Interviewer: A lone methionine sits among leucines and an isoleucine on this helical surface. It belongs to the target, a DUF2007 domain-containing protein from Sphingosinicellaceae, and the binder is a nanobody, numbered sequentially.

Target: MALVELETLYDVALAEIMRSALEADGIPAMLFESNFGSLIGGGFPGIRLMVLEDDVAAARRALDLPAIQASN

Starting nanobody: QVQLQESGGGLVQAGGSLRLSCAASGRTSSINTMGWFRQAPGTEREFVAAITWKSGSTYYADSVKGRFTISIDKAKNTVYLQMNSLKPEDTAVYYCAAAVNDPYGDPSLYWGQGTQVTVSS

A model of the two together, with the target as the first chain:
């Protein structure tokens, strides 16, 4: 069982709502920091939206994201 | 592109109820998920509840589970937050949010202007 990144998001509230949408559809999701708090001026390096490897396709469909090869 | 208008906030005594509404307009066909956040003075904005547009599945912050209910009326492009058993710590500005996914673009989030909810003890 491995966690993989769906997206790196640069808005905490967006990350929270996307994680909650996945949980609401029965897909466990986690938010990992990526150099959180290191940016000057109120920005931050990003929040990684993580799901189980086996859930990637379902998660991308649930969030209406592009196919895995082109998503950010 | 998406405009959100909240209503229904106000002053209520502890133990009381309020129902918030958030009407979406503009390019609403791109909305994936709608939700509510809240922010009290001197705190970070925190997640309250979300509902997925297509399936209607819901998710709640632990602090509001069992007291708040999120729902949608797709015909009106409106999300509701029924808040029961209100506590003084629920006092905050409540913000409606809509997560929009364009198949060819990055995800984005739109916010309403907020509606004040004040719960007196």

What kind of evidence do we have?

Designer: Every structure and outcome here is a computer prediction, not a measurement. Each trial is compared with the reference, the best design so far. Initially that is the starting nanobody, which the model cannot place confidently.

Interviewer: What do the binder replacements Asn32→Tyr in CDR1 and Pro107→Phe in CDR3 do?

Designer: The design ranks higher and becomes the reference. A pose emerges, with Tyr32 against target Leu63 and Phe107 among target Leu14, Met18, Leu63 and Leu65. Burying aromatic rings on this greasy patch plausibly helps, though their contributions cannot be separated.

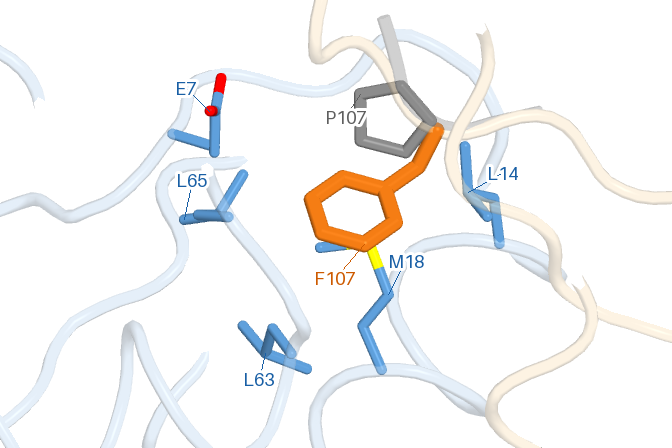
Pro107→Phe near target Leu14, Met18, Leu63 and Leu65, with the old side chain gray, the new orange and target residues blue. These views use one predicted model apiece and draw its polar contacts as dashes; a bond that most other predictions lack is treated as absent in the text.

Interviewer: And Tyr32→Asn, with Ser57→Asn in CDR2?

Designer: That ranks far higher, and both carry forward. Asn32 keeps tyrosine's contact with target Leu63 and adds hydrogen bonds to Asp64 and the Ala62 backbone, suggesting that a small amide suits this helix end. Like serine, Asn57 touches target Ala24 and hydrogen-bonds to Asp25. Elsewhere, binder Asn101 gains contacts with target Asp64 and the Leu63 backbone, while binder Ser55 loses its bond to Asp25.

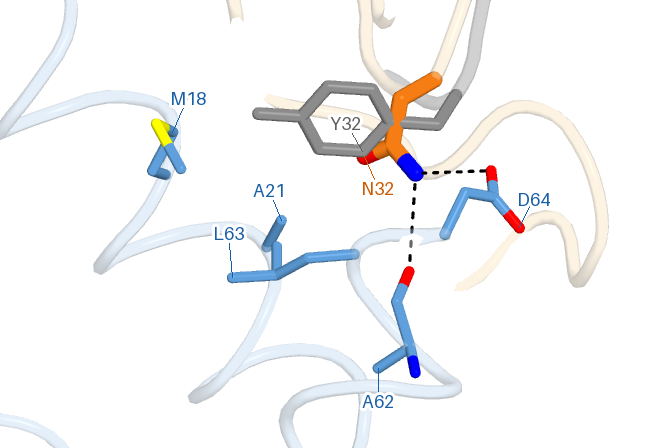
Tyr32→Asn near target Ala62, Leu63 and Asp64.

Interviewer: What about Tyr104→Arg and Leu109→Pro, both in CDR3?

Designer: The model finds this much less likely to bind, and offers no reliable pose. Tyr104 has no stable target contact, whereas Leu109 rests on target Ala13, Leu14 and Ile17. Proline could sacrifice that hydrophobic cover and distort the loop.

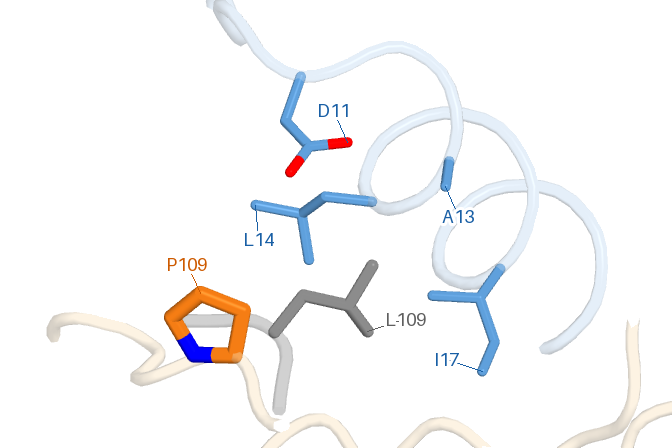
Leu109→Pro, overlaid on the reference pose, near target Ala13, Leu14 and Ile17.

Interviewer: Next come Asn32→Glu, Asn57→Lys and, in CDR3, Gly105→Val.

Designer: Together they are far inferior by the score, with no dependable placement. Glutamate cannot donate asparagine's hydrogen bonds and may repel target Asp64. Lysine might complement target Asp25, but any benefit is hidden. Gly105 only grazes target Glu7, Leu65 and Pro66, so valine may instead strain the loop.

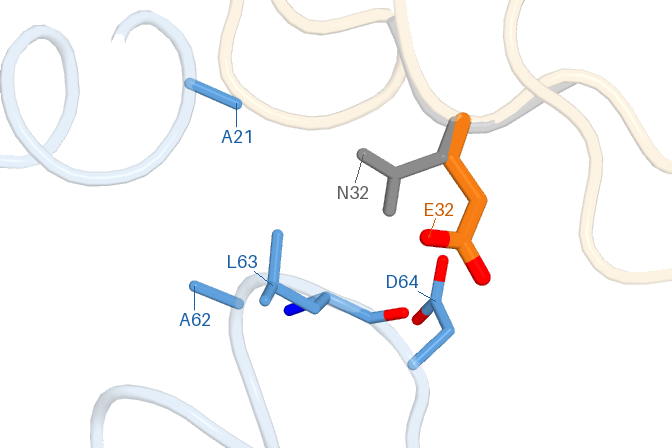
Asn32→Glu, overlaid on the reference pose, near target Ala62, Leu63 and Asp64.

Interviewer: How about Tyr59→Trp in CDR2, with Phe107→Ile and Leu109→Ser?

Designer: The design ranks far lower and its pose becomes uncertain. In the reference, Tyr59 hydrogen-bonds to target Arg19 and lies along Ser20, Glu23 and Ala24. Tryptophan lacks its hydroxyl, while isoleucine and serine both reduce the bulk available to cover the hydrophobic patch. Any of these could contribute.

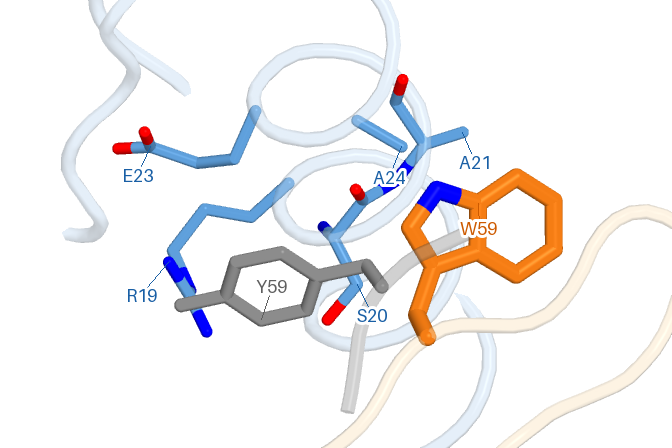
Tyr59→Trp near target Arg19, Ser20, Glu23 and Ala24.

Interviewer: What happens with Ala97→Ile and Gly105→Ala in CDR3?

Designer: Binding becomes much less likely, by the model, and no convincing pose remains. Ala97 just brushes target Ile17 and Gly105 is peripheral, so contacts explain little. Larger side chains may disturb the loop's shape.

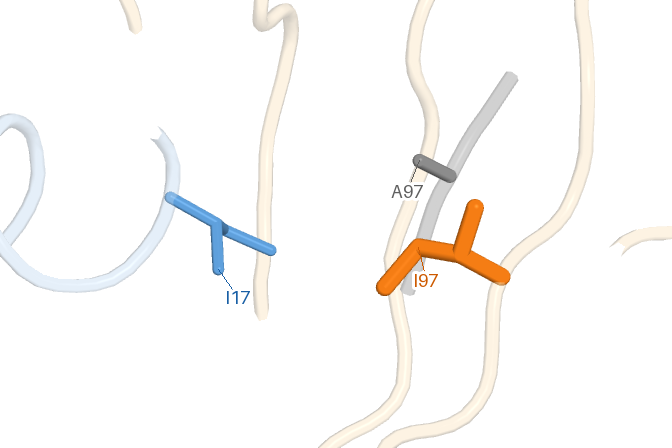
Ala97→Ile near target Ile17.

Interviewer: Take Lys54→Gly in CDR2, Tyr59→Leu, and Ser108→Pro in CDR3.

Designer: These rank far lower, without a trustworthy pose. Glycine cannot make Lys54's salt bridge to target Asp64, and leucine cannot make Tyr59's hydrogen bond to Arg19. Ser108 scarcely meets target Leu14, though proline might constrain the backbone beside binder Leu109.

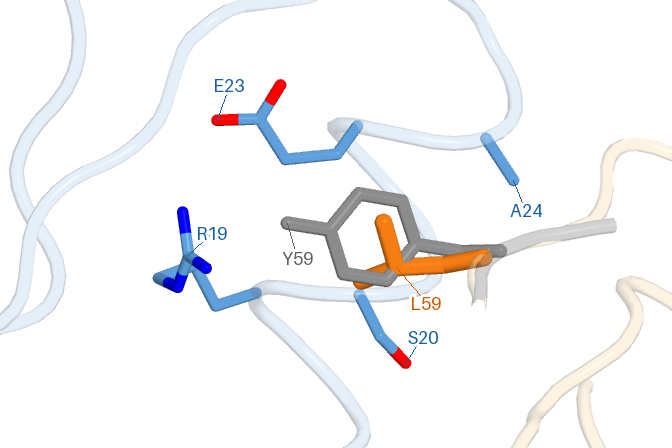
Tyr59→Leu, overlaid on the reference pose, near target Arg19, Ser20, Glu23 and Ala24.

Interviewer: And Tyr59→Gly, with Asn101→Leu and Tyr104→Met in CDR3?

Designer: The score marks it as far inferior, and the placement is unresolved. Glycine removes the ring lying along the target helix. In the reference, Asn101 hydrogen-bonds to the backbone of target Leu63 and Asp64, which a leucine side chain cannot do. Tyr104 has no persistent contact to lose.

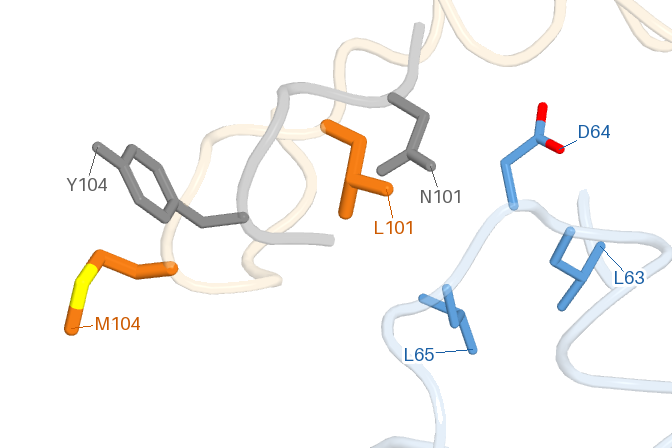
Asn101→Leu and Tyr104→Met near target Leu63, Asp64 and Leu65.

Interviewer: What of Asn32→Met and Asn57→Tyr?

Designer: The pair ranks much lower and cannot be placed with confidence. Methionine could touch target Leu63 but lacks the amide that bonds to Ala62 and Asp64. Tyrosine may be too long beside target Ala24 and Asp25, where serine and asparagine both fit.

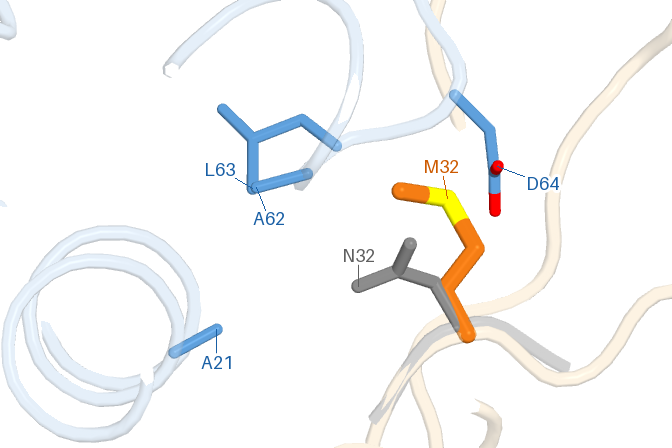
Asn32→Met, overlaid on the reference pose, near target Ala62, Leu63 and Asp64.

Interviewer: Suppose Asn32→Glu comes with Phe107→Tyr.

Designer: That is far less likely to bind, by the model, with no settled pose. Glutamate again puts a negative charge where asparagine bonds to target Asp64. Tyrosine adds a hydroxyl among the target's leucines and Met18, where burying it could be costly.

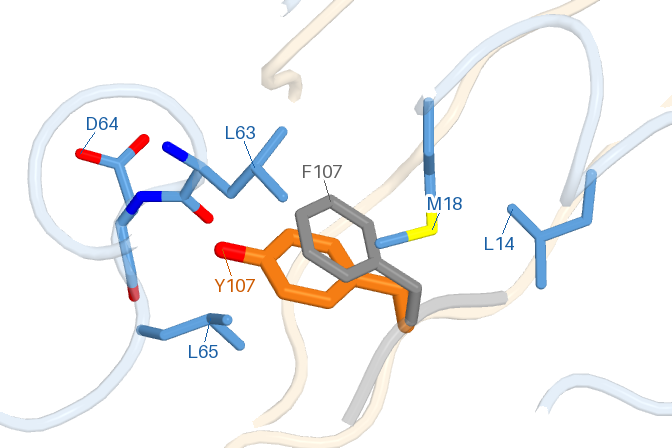
Phe107→Tyr, overlaid on the reference pose, near target Leu14, Met18, Leu63 and Leu65.

Interviewer: How do Tyr59→Arg and Phe107→Asn fare?

Designer: They rank far lower, leaving the pose in doubt. Arginine would bring a positive charge toward target Arg19, tyrosine's hydrogen-bond partner. Asparagine would offer a polar amide to the hydrophobic patch that phenylalanine covers. Both are plausible mismatches.

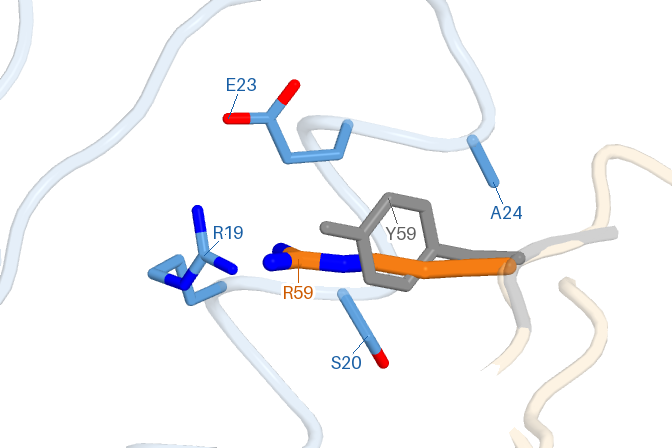
Tyr59→Arg near target Arg19, Ser20, Glu23 and Ala24.

Interviewer: Now Met34→Val in CDR1, with Ala99→Leu and Phe107→Pro in CDR3?

Designer: This is superior by the score, and all three enter the reference. Where alanine only skims target Leu14 and Ile17, Leu99 nestles against Ile17 and Met18. Pro107 keeps Met18 and Leu65 but gives up Leu14 and Leu63. Val34, like methionine, hardly reaches Ile17, and binder Phe37 loses contact with that residue. Leu99's added packing may outweigh these losses, but it is not tested alone.

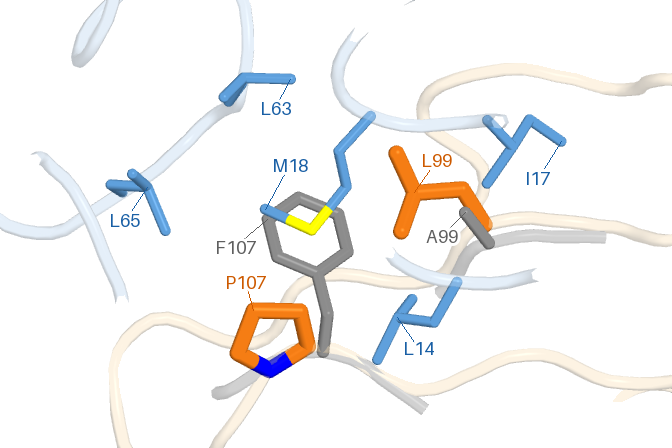
Phe107→Pro and Ala99→Leu near target Leu14, Ile17, Met18, Leu63 and Leu65.

Interviewer: What about Thr52→Tyr and Thr58→Ile in CDR2?

Designer: They rank far below the new reference, with no credible pose. Thr52 sits against target Ala21, where a large ring may crowd the helix. Thr58 only brushes target Ala24, so its contacts offer little explanation.

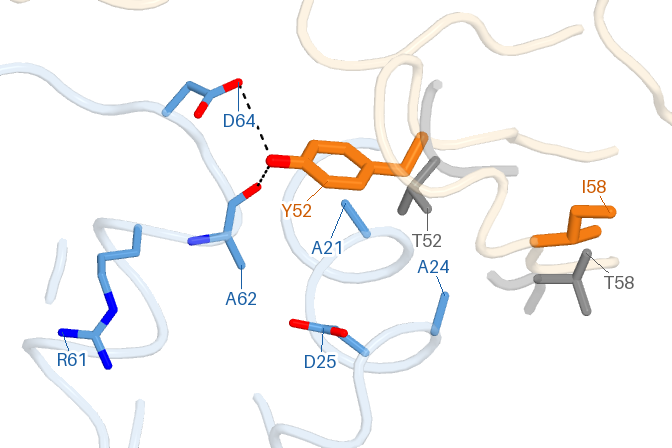
Thr52→Tyr and Thr58→Ile near target Ala21, Ala24 and Asp25.

Interviewer: And Pro103→Val with Leu109→Phe, both in CDR3?

Designer: By the model, binding is much less likely and the placement unreliable. Phenylalanine is hydrophobic, but may not fit leucine's spot against target Ala13, Leu14 and Ile17. Pro103 has only a glancing contact with target Pro66, though it might brace the loop.

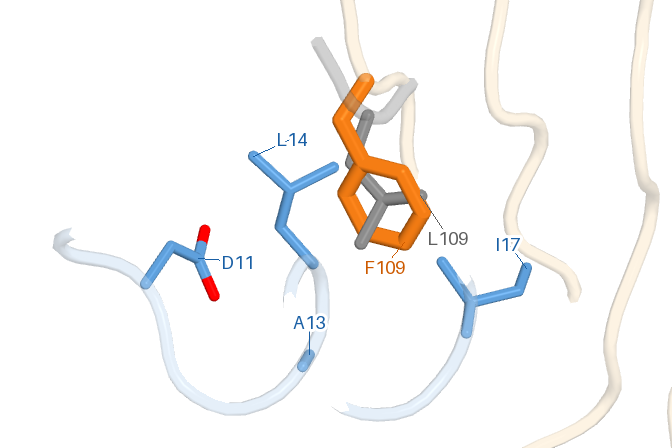
Leu109→Phe, overlaid on the reference pose, near target Ala13, Leu14 and Ile17.

Interviewer: What does Asn32→Trp do alongside Tyr59→Arg?

Designer: The combination is far inferior by the score and has no firm pose. Tryptophan puts a bulky ring where the amide bonds to target Ala62 and Asp64, while arginine again replaces the tyrosine facing target Arg19. Both ends of the interface are probably disturbed.

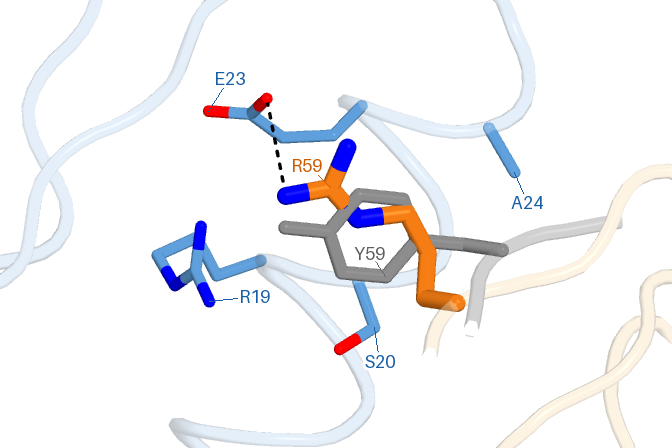
Tyr59→Arg beside target Arg19, Ser20, Glu23 and Ala24.

Interviewer: Consider Thr58→Tyr, Tyr59→Ser and Leu109→Val.

Designer: The design ranks far lower, though it keeps a pose. Ser59 holds only target Ala24, losing Ser20, Glu23 and the bond to Arg19. Val109 retains target Leu14 but not Ala13 or Ile17. Tyr58, like threonine, merely grazes Ala24. Binder Phe37 regains target Ile17, while binder Asn32 loses its packing on Leu63. The shorter side chains seem to leave too much helix uncovered.

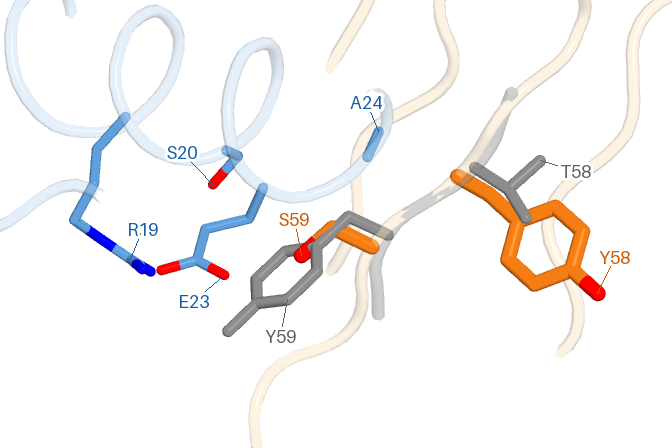
Tyr59→Ser and Thr58→Tyr near target Arg19, Ser20, Glu23 and Ala24.

Interviewer: How about Lys54→Asp, Thr58→Asn and Leu99→Lys?

Designer: This is much less likely to bind, by the model, and the pose moves. Lys99 hydrogen-bonds to the backbone of target Leu63 instead of packing against Ile17 and Met18, apparently a poor trade. Positions 54 and 58 lose what are, in this reference, faint contacts with target Asp64 and Ala24. Asp54 may also repel Asp64.

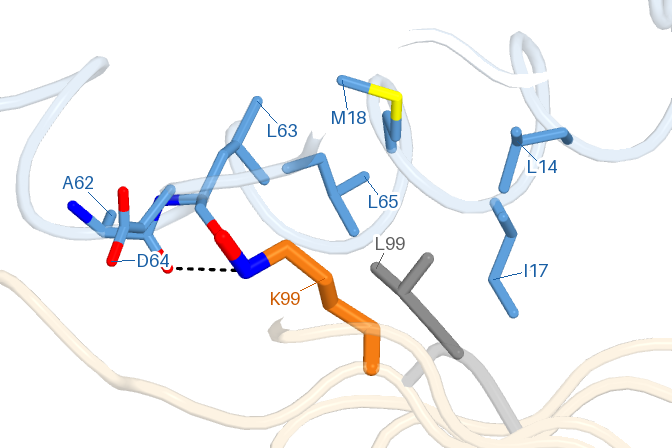
Leu99→Lys near target Ile17, Met18 and Leu63.

Interviewer: And Thr58→Gly with Pro107→Leu?

Designer: They rank about level, so the reference stays. Leu107 adds target Leu63 to proline's contacts with Met18 and Leu65, and Gly58 still just skims Ala24. Binder Ser55 regains its bond to target Asp25, while binder Asn101 stops packing against Asp64. Gains and losses may cancel.

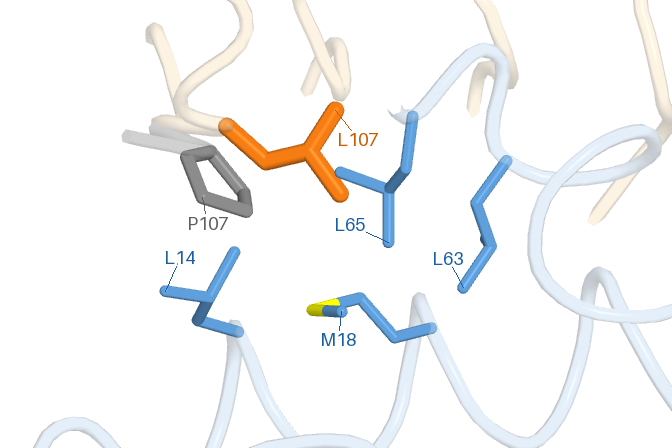
Pro107→Leu near target Met18, Leu63 and Leu65.

Interviewer: What happens with Ala97→Met and Ser108→Trp?

Designer: The result is far inferior by the score, with no assured pose. The original residues make only marginal contact with target Ile17 and Leu14 respectively, so lost contacts hardly explain it. Added bulk may crowd the interface or reshape CDR3.

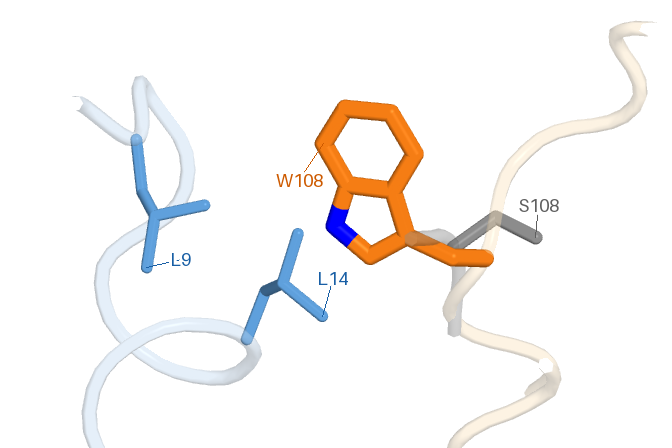
Ser108→Trp, overlaid on the reference pose, near target Leu9 and Leu14.

Interviewer: Which design comes out best overall?

Designer: The reference formed by Met34→Val, Ala99→Leu and Phe107→Pro. It ranks far above the start and has a confidently predicted interface. Since Asn32 and Pro107 are restored, its net replacements are just Met34→Val, Ser57→Asn and Ala99→Leu.

Its sequence: QVQLQESGGGLVQAGGSLRLSCAASGRTSSINTVGWFRQAPGTEREFVAAITWKSGNTYYADSVKGRFTISIDKAKNTVYLQMNSLKPEDTAVYYCAALVNDPYGDPSLYWGQGTQVTVSS

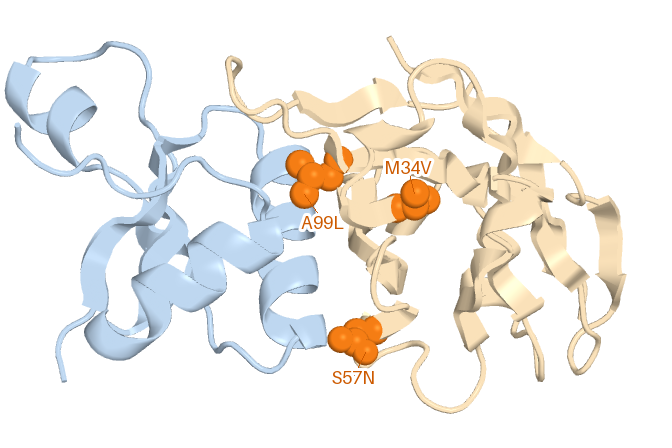
The final complex, with the target pale blue, the binder pale orange and side chains that differ from the start as orange spheres.

Interviewer: So what does this target want from a binder?

Designer: The predictions favor a hydrophobic center with polar edges, although every trial combines replacements, so individual roles are inferred. Binder Leu99 and Leu109 cover target Ala13, Leu14, Ile17 and Met18. Position 107 suits a nonpolar side chain against Met18 and Leu65, with proline, leucine and phenylalanine all appearing in well-ranked designs. Binder Thr33 and Thr52 fit against target Ala21, while framework Phe37, Phe47 and Trp111 add aromatic packing along that helix.

At one edge, the model favors the amides of binder Asn32 and Asn101, bonding around target Ala62, Leu63 and Asp64. At the other, it favors binder Asn57 beside target Asp25, and Tyr59, whose ring lies along the helix and whose hydroxyl can reach Arg19.

The predictions argue against replacing Tyr59 or Leu109, putting charge or bulk at binder position 32, or introducing polar groups at 99 or 107. They also discourage enlarging Thr52, Ala97, Gly105 or Ser108, even where the existing contact looks minor.